# Nanobody side-chain swaps against a DUF6966 domain-containing protein

The target is a DUF6966 domain-containing protein from Betaproteobacteria.

Target sequence: MMKTQETQATLTRMAELLRIGEINDWAIALESLGKEMAVDPNRASAKILAMYGGMGSLNDLILYRAGQPLTKENAELDALRAKLHALCHG

Starting nanobody, numbered sequentially: QVQLVETGGGLVQAGGSLRLSCAASGSTGVIFNMGWFRQAPGKEREFVATINLLNGRTYYADSVKGRFTISRDNGKNMVYLQMHSLKPEDTAIYYCAATDLWETIRPEDYEYWGQGTQVTVSS

Backbone model:
Amino acid sequence: MMKTQETQATLTRMAELLRIGEINDWAIALESLGKEMAVDPNRASAKILAMYGGMGSLNDLILYRAGQPLTKENAELDALRAKLHALCHG
Amino acid sequence: QVQLVETGGGLVQAGGSLRLSCAASGSTGVIFNMGWFRQAPGKEREFVATINLLNGRTYYADSVKGRFTISRDNGKNMVYLQMHSLKPEDTAIYYCAATDLWETIRPEDYEYWGQGTQVTVSS
Repeated sequence: MMKTQETQATLTRMAELLRIGEINDWAIALESLGKEMAVDPNRASAKILAMYGGMGSLNDLILYRAGQPLTKENAELDALRAKLHALCHG
Repeated sequence: QVQLVETGGGLVQAGGSLRLSCAASGSTGVIFNMGWFRQAPGKEREFVATINLLNGRTYYADSVKGRFTISRDNGKNMVYLQMHSLKPEDTAIYYCAATDLWETIRPEDYEYWGQGTQVTVSS
């Protein structure tokens, strides 16, 4: 399914950015959800959407390296967060 | 596969304190929530406290608010339940549990369970 594959690719790229920013626990979580997308896409999508709400959510993540924000990587992460949300709602 | 092992249970006088520990091992990267549940003899297993392993959000049963604190270590492999001001009604087997769901306090939503540790509070 193209939508499932696109969601998995989005999660993979987000996880790569999170690892660059040393937010490894979130990267592991998104990689695991990518694997679940292949098996149970509806359940995985619901779990992903749950991560967007409230303080400490996926929306609160900011990428740093050596105490400095990674401007280019954060801009890409912002775009991927919006894309991922739309893919999981669609 | 995730394995959970509880420690720290025992006998304590009313008003006393105990700290329970839960060690998680195996494929722990799939877990988003861990928590403590308890079961007294002849009663249903009930929610005590839960913690989200990614954002640290906690929930407590009304009966333990202000007396119990759930926490996690930096590595997410250990979850603790600090119990203060213990009462005889806190006597139960305490179970550590884990789920891949983002937010829930319902026991039926937890897939992984430890063997339990006995907490006995005497008057």

All structures and effects described here come from computation, and none has been measured experimentally.

## The CDR1 and CDR2 contacts

The first mutant swaps V to I at position 30 in CDR1 and is predicted to bind about as well as the starting design. V30 only grazes target S32, whereas I30 rests against target A29. The extra methyl group brings no evident benefit, and the starting design remains the reference.

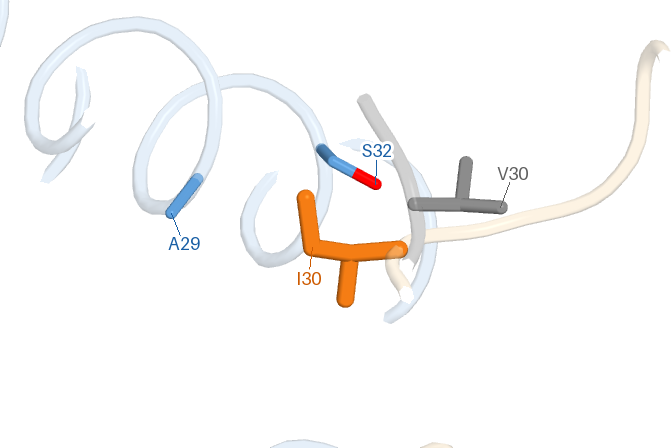
V to I at position 30 near target A29 and S32, with the old side chain gray, the new one orange and target residues blue. Each close-up shows one of several predicted models, with close polar atoms joined by dashes; some don't hold up in repeat predictions, and the text doesn't count them.

Swapping G to P at position 29 together with N to L at position 55 gives a mutant predicted to bind better. P29 brushes target E36 and K47, where the glycine brushed I28 and S32. In CDR2, L55 keeps the asparagine's contact with target G56. Binder V30 now packs against target S32 and E36 and hydrogen-bonds to E36 through its backbone, while binder F32 leaves target L33. Neither swap can be credited alone, and both enter the reference.

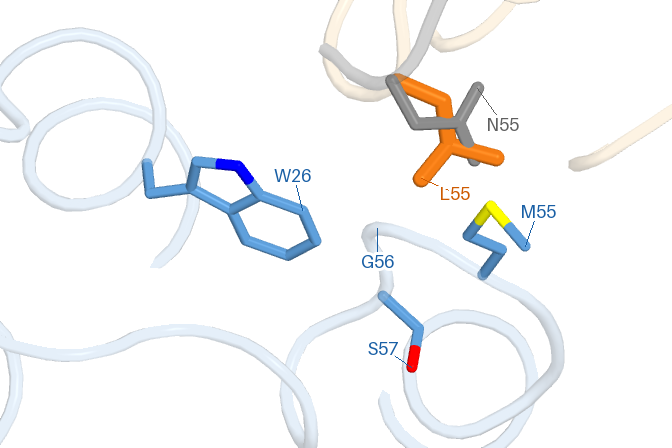
N to L at position 55, with target W26, M55, G56 and S57.

## The loops around the binding site

With L to H at position 101 in CDR3, the nanobody is predicted to bind far worse. No reliable bound arrangement emerges. L101 has no stable target contact, so the contacts do not explain the loss, though the leucine may support the loop between binder D100 and W102.

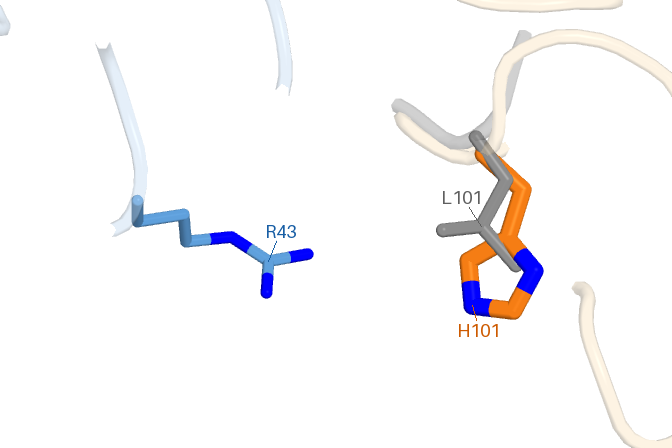
L to H at position 101, overlaid on the reference pose near target R43.

The mutant with L to Y at position 55 is predicted to bind worse. Y55 keeps the contact with target G56 and adds one with target M55. Touching more of this glycine-rich target loop does not help, perhaps because it accommodates a bulky ring poorly.

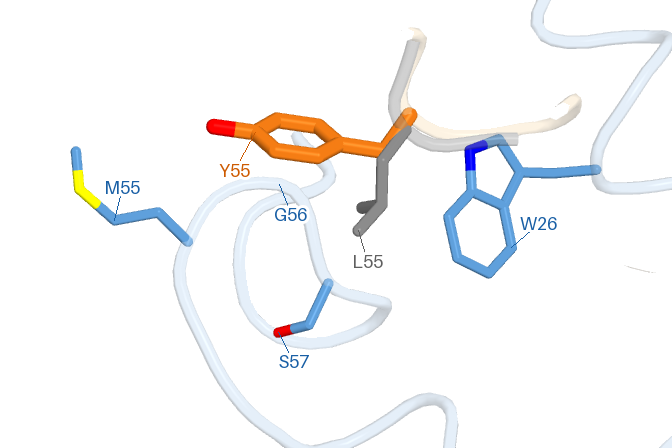
L to Y at position 55, with target W26, M55, G56 and S57.

Predicted binding is far worse after swapping P to N at position 29. P29 touches target E36 and K47 only lightly, yet the mutant cannot be placed with confidence. A polar, more flexible residue may hold CDR1 less well.

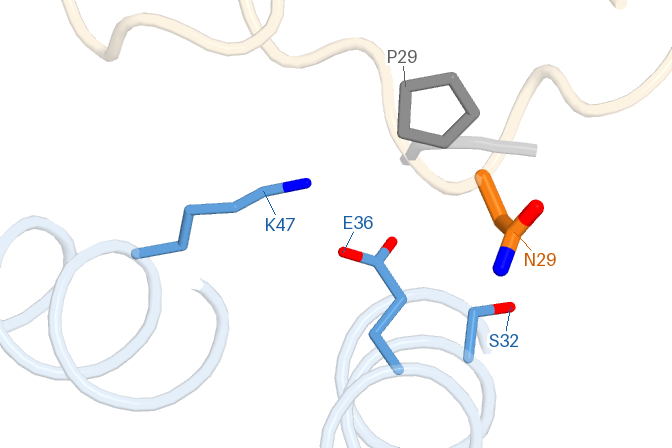
P to N at position 29, overlaid on the reference pose near target S32, E36 and K47.

A mutant combining L to K at position 54 with W to V at position 102 is predicted to bind far worse. It has no dependable pose. In the reference, L54 lies against target D25, W26 and A29, and W102 covers target W26, A50 and M51. Adding a charge and removing a large ring plausibly disrupts this mostly nonpolar patch, but the two effects cannot be separated.

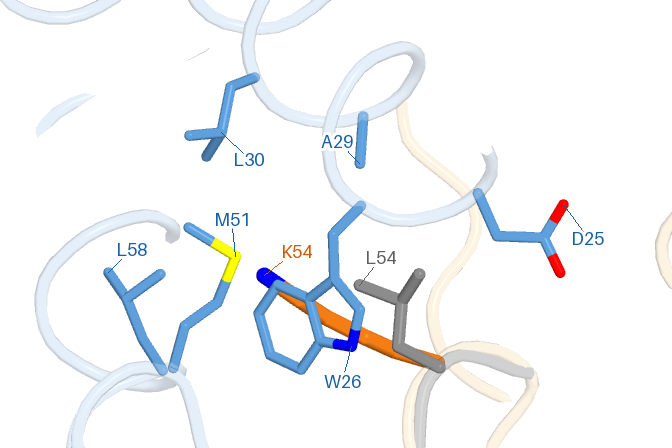
L to K at position 54, overlaid on the reference pose near target D25, W26, A29 and M51.

Swapping G to R at position 56 in CDR2 yields a mutant predicted to bind better. The binder's glycine makes no lasting contact, whereas the long, positive arginine reaches target D25 and forms a salt bridge. This charge pairing probably accounts for the gain, and R56 joins the reference.

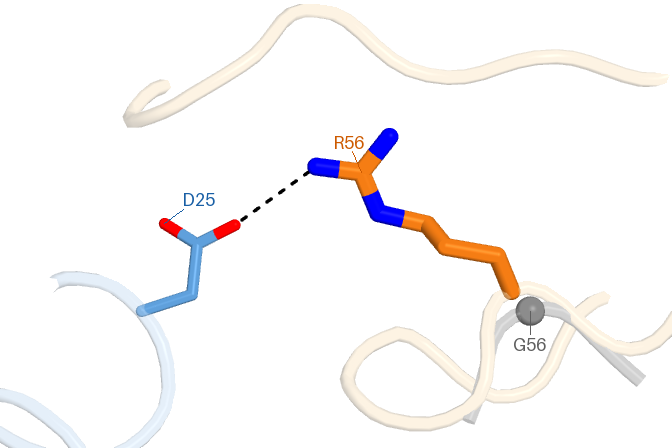
G to R at position 56, with target D25.

## CDR1 along the target helix

The mutant with P to I at position 29 is predicted to bind better. Proline only skims target E36 and K47, but isoleucine packs against E36, presumably along the nonpolar stem of the glutamate. Binder V30 trades its packing on E36 for target A29, suggesting that the two neighbors share the helix surface more effectively. I29 is carried forward.

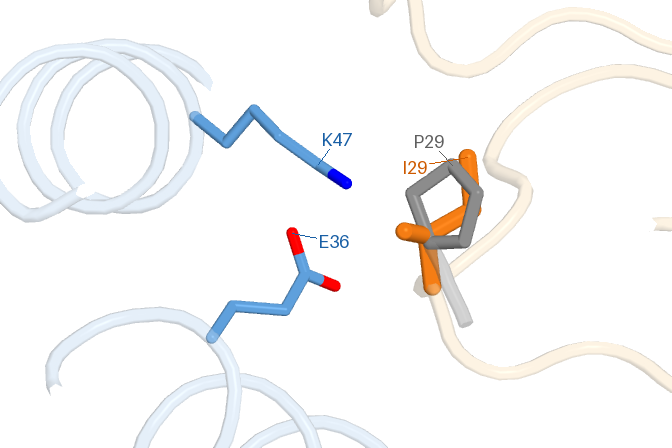
P to I at position 29, with target E36 and K47.

Together, V to F at position 30 and N to Q at position 33 are predicted to make the nanobody bind far worse. The model finds no convincing pose. In the reference, V30 sits against target A29, S32 and L33, with backbone hydrogen bonds to target E36 and K47, while N33 has no persistent contact. The pair alone does not show which swap is responsible.

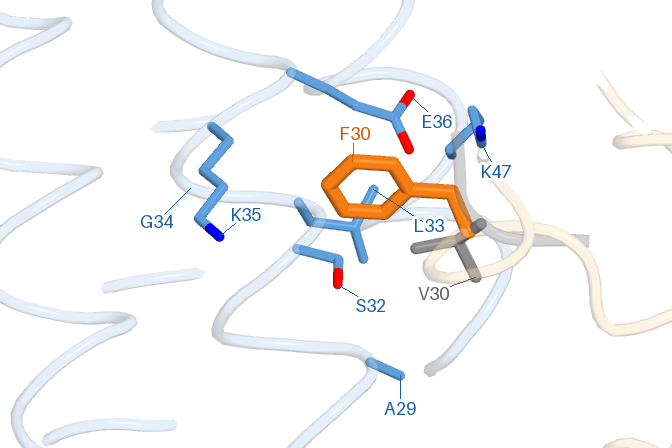
V to F at position 30, overlaid on the reference pose near target A29, S32, L33, E36 and K47.

On its own, V to F at position 30 gives a mutant predicted to bind worse. F30 retains the backbone hydrogen bonds and the packing on target A29 and S32, but not on L33. Farther away, binder L55 loses target S57, and binder W102 loses its hydrogen bond to the target G53 backbone. The ring seems too large for a site that accepts valine or isoleucine.

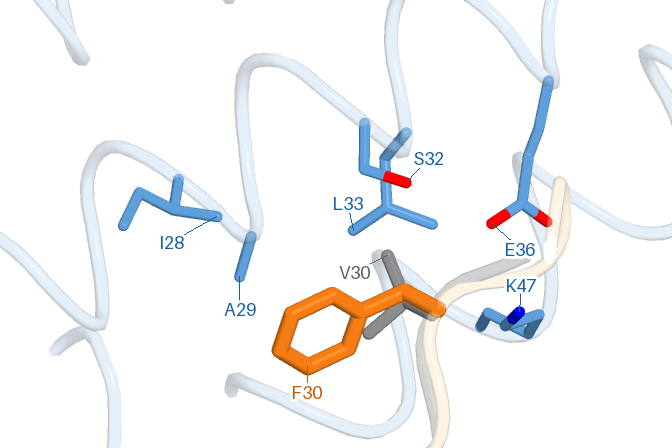
V to F at position 30, with target A29, S32, L33, E36 and K47.

With T to S at position 28, the mutant is predicted to bind far worse. T28 barely reaches target E36, while S28 hydrogen-bonds to target S32 in a shifted pose. Binder V30 moves from target S32 and L33 toward D25 and I28, binder I31 meets target A29, and binder I29 leaves target E36. The new bond apparently cannot repay the displaced packing.

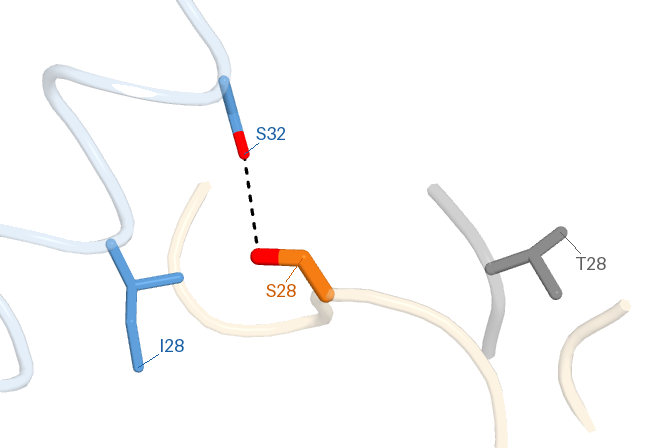
T to S at position 28 near target I28 and S32, with the earlier binder overlaid on the new pose.

## Positions outside the contact surface

Swapping only N to Q at position 33 leaves predicted binding essentially unchanged. Neither amide holds a target contact, and the reference keeps N33. This points to F30 as the main liability in the earlier pair, although that pair fares worse than F30 alone.

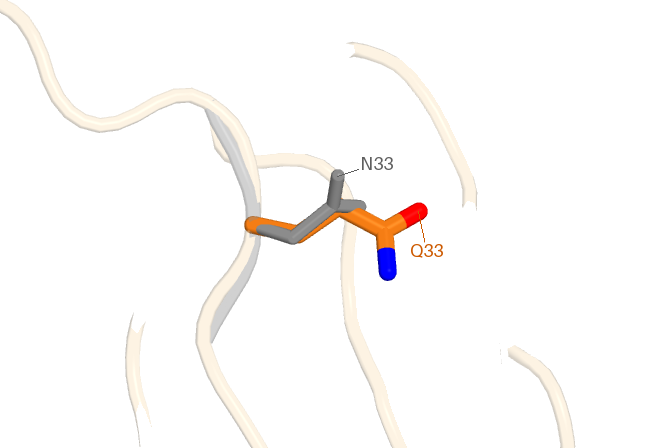
N to Q at position 33, with no target residue close enough to draw.

The mutant with R to D at position 106 in CDR3 is predicted to bind much like the reference. Neither residue engages the target, which is probably why reversing the charge matters so little. R106 stays.

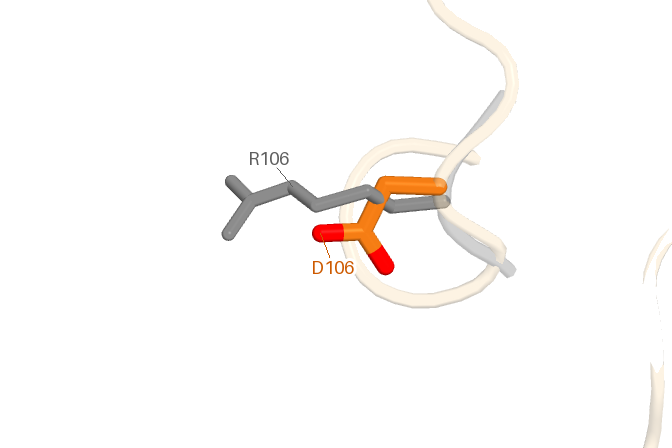
R to D at position 106, with no target residue close enough to draw.

## The helix and the glycine-rich loop

Combining T to S at position 28 with V to F at position 30 produces a mutant predicted to bind worse. S28 only grazes target S32 and E36. F30 keeps the backbone hydrogen bonds but exchanges target L33 for I28, and binder L55 loses target S57. The penalty is milder than for S28 alone, so the effects do not simply add.

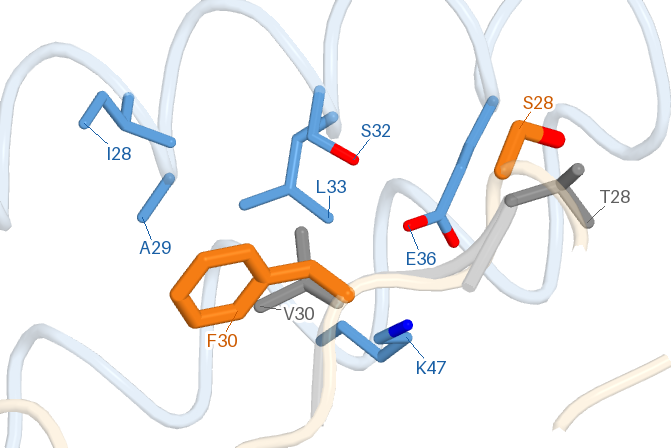
T to S at position 28 and V to F at position 30, with target I28, A29, S32, L33 and E36.

After swapping I to N at position 29, the nanobody is predicted to bind worse. N29 still packs against target E36, but the contact of binder L55 with target S57 and the hydrogen bond from binder W102 to target G53 disappear. Asparagine has now lost to both proline and isoleucine, suggesting a preference for nonpolar side chains here.

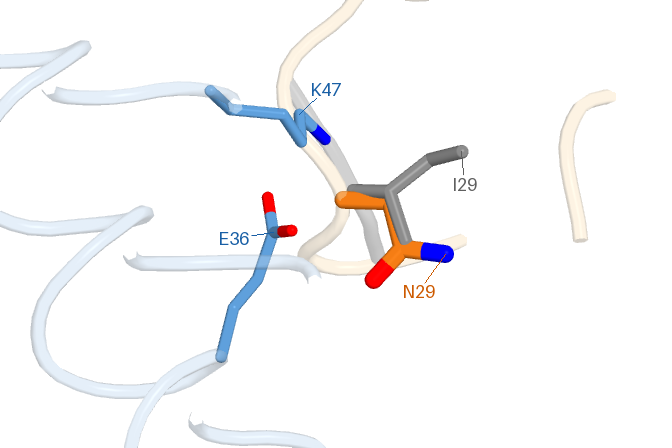
I to N at position 29, with target E36 and K47.

The mutant with L to W at position 55 is predicted to bind far worse. L55 rests on target G56 and S57, whereas W55 contacts G54 and G56 and hydrogen-bonds to the G56 backbone. Binder R57 and W102 lose their hydrogen bonds to the backbone of target M55 and G53, respectively, and binder framework R72 loses its salt bridge with target D25. As with tyrosine, bulk is the likely problem.

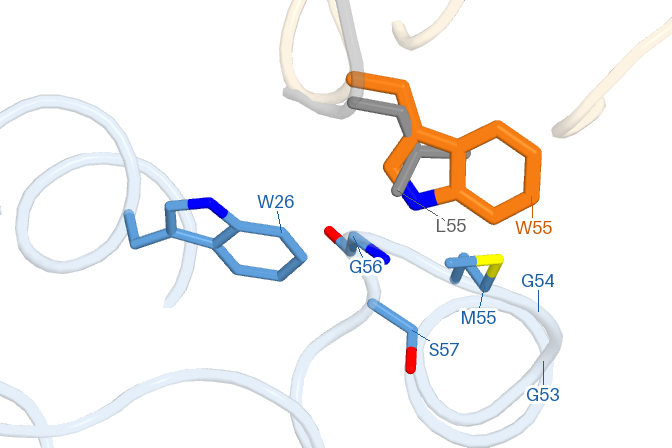
L to W at position 55, with target W26 and G53 through S57.

Pairing I to P at position 29 with L to S at position 101 gives a mutant predicted to bind far worse. P29 only brushes target E36 and K47, and S101, like the leucine, makes no stable contact. Binder V30 loses target A29 and L33, and binder W102 loses its bond to target G53. Reverting to proline undoes an earlier gain, and serine may add to the loss, but its share is not isolated.

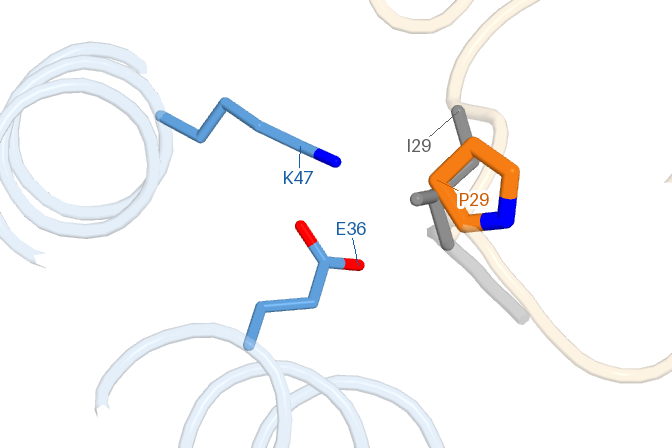
I to P at position 29, with target E36 and K47.

## What the target wants from a binder

The best design carries G to I at position 29, N to L at position 55 and G to R at position 56. It has a confidently modelled interface and is predicted to bind far better than the starting nanobody.

Its sequence is: QVQLVETGGGLVQAGGSLRLSCAASGSTIVIFNMGWFRQAPGKEREFVATINLLLRRTYYADSVKGRFTISRDNGKNMVYLQMHSLKPEDTAIYYCAATDLWETIRPEDYEYWGQGTQVTVSS

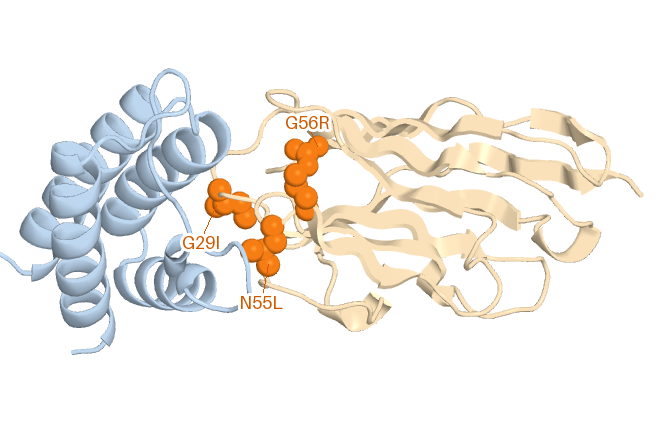
The final complex, with the target pale blue, the binder pale orange and side chains that differ from the start as orange spheres.

Along the target helix from A29 to E36, the predictions favor aliphatic CDR1 side chains: isoleucine at binder position 29 and valine at 30, whose backbone bonds to target E36 and K47. Binder F32, L54 and W102 together cover the largely nonpolar surface around target W26, A50 and M51. Against the target's glycine-rich loop, leucine at binder position 55 is preferred to larger rings, and binder R57 and W102 supply hydrogen bonds to the loop's backbone.

Complementary charges complete the modelled interface. Binder D100 pairs with target R43 and K47, and arginine is favored at binder position 56 near target D25. In the final model, however, the salt bridge to D25 comes from binder R72, alongside a backbone hydrogen bond from binder G75, so the role of R56 is less certain than its first pose suggests.

The predictions argue against asparagine at binder position 29, phenylalanine at 30, tyrosine or tryptophan at 55, and combining K54 with V102. They also favor keeping binder T28 and L101, although these hardly contact the target. A new contact or hydrogen bond does not appear worthwhile when it displaces existing ones.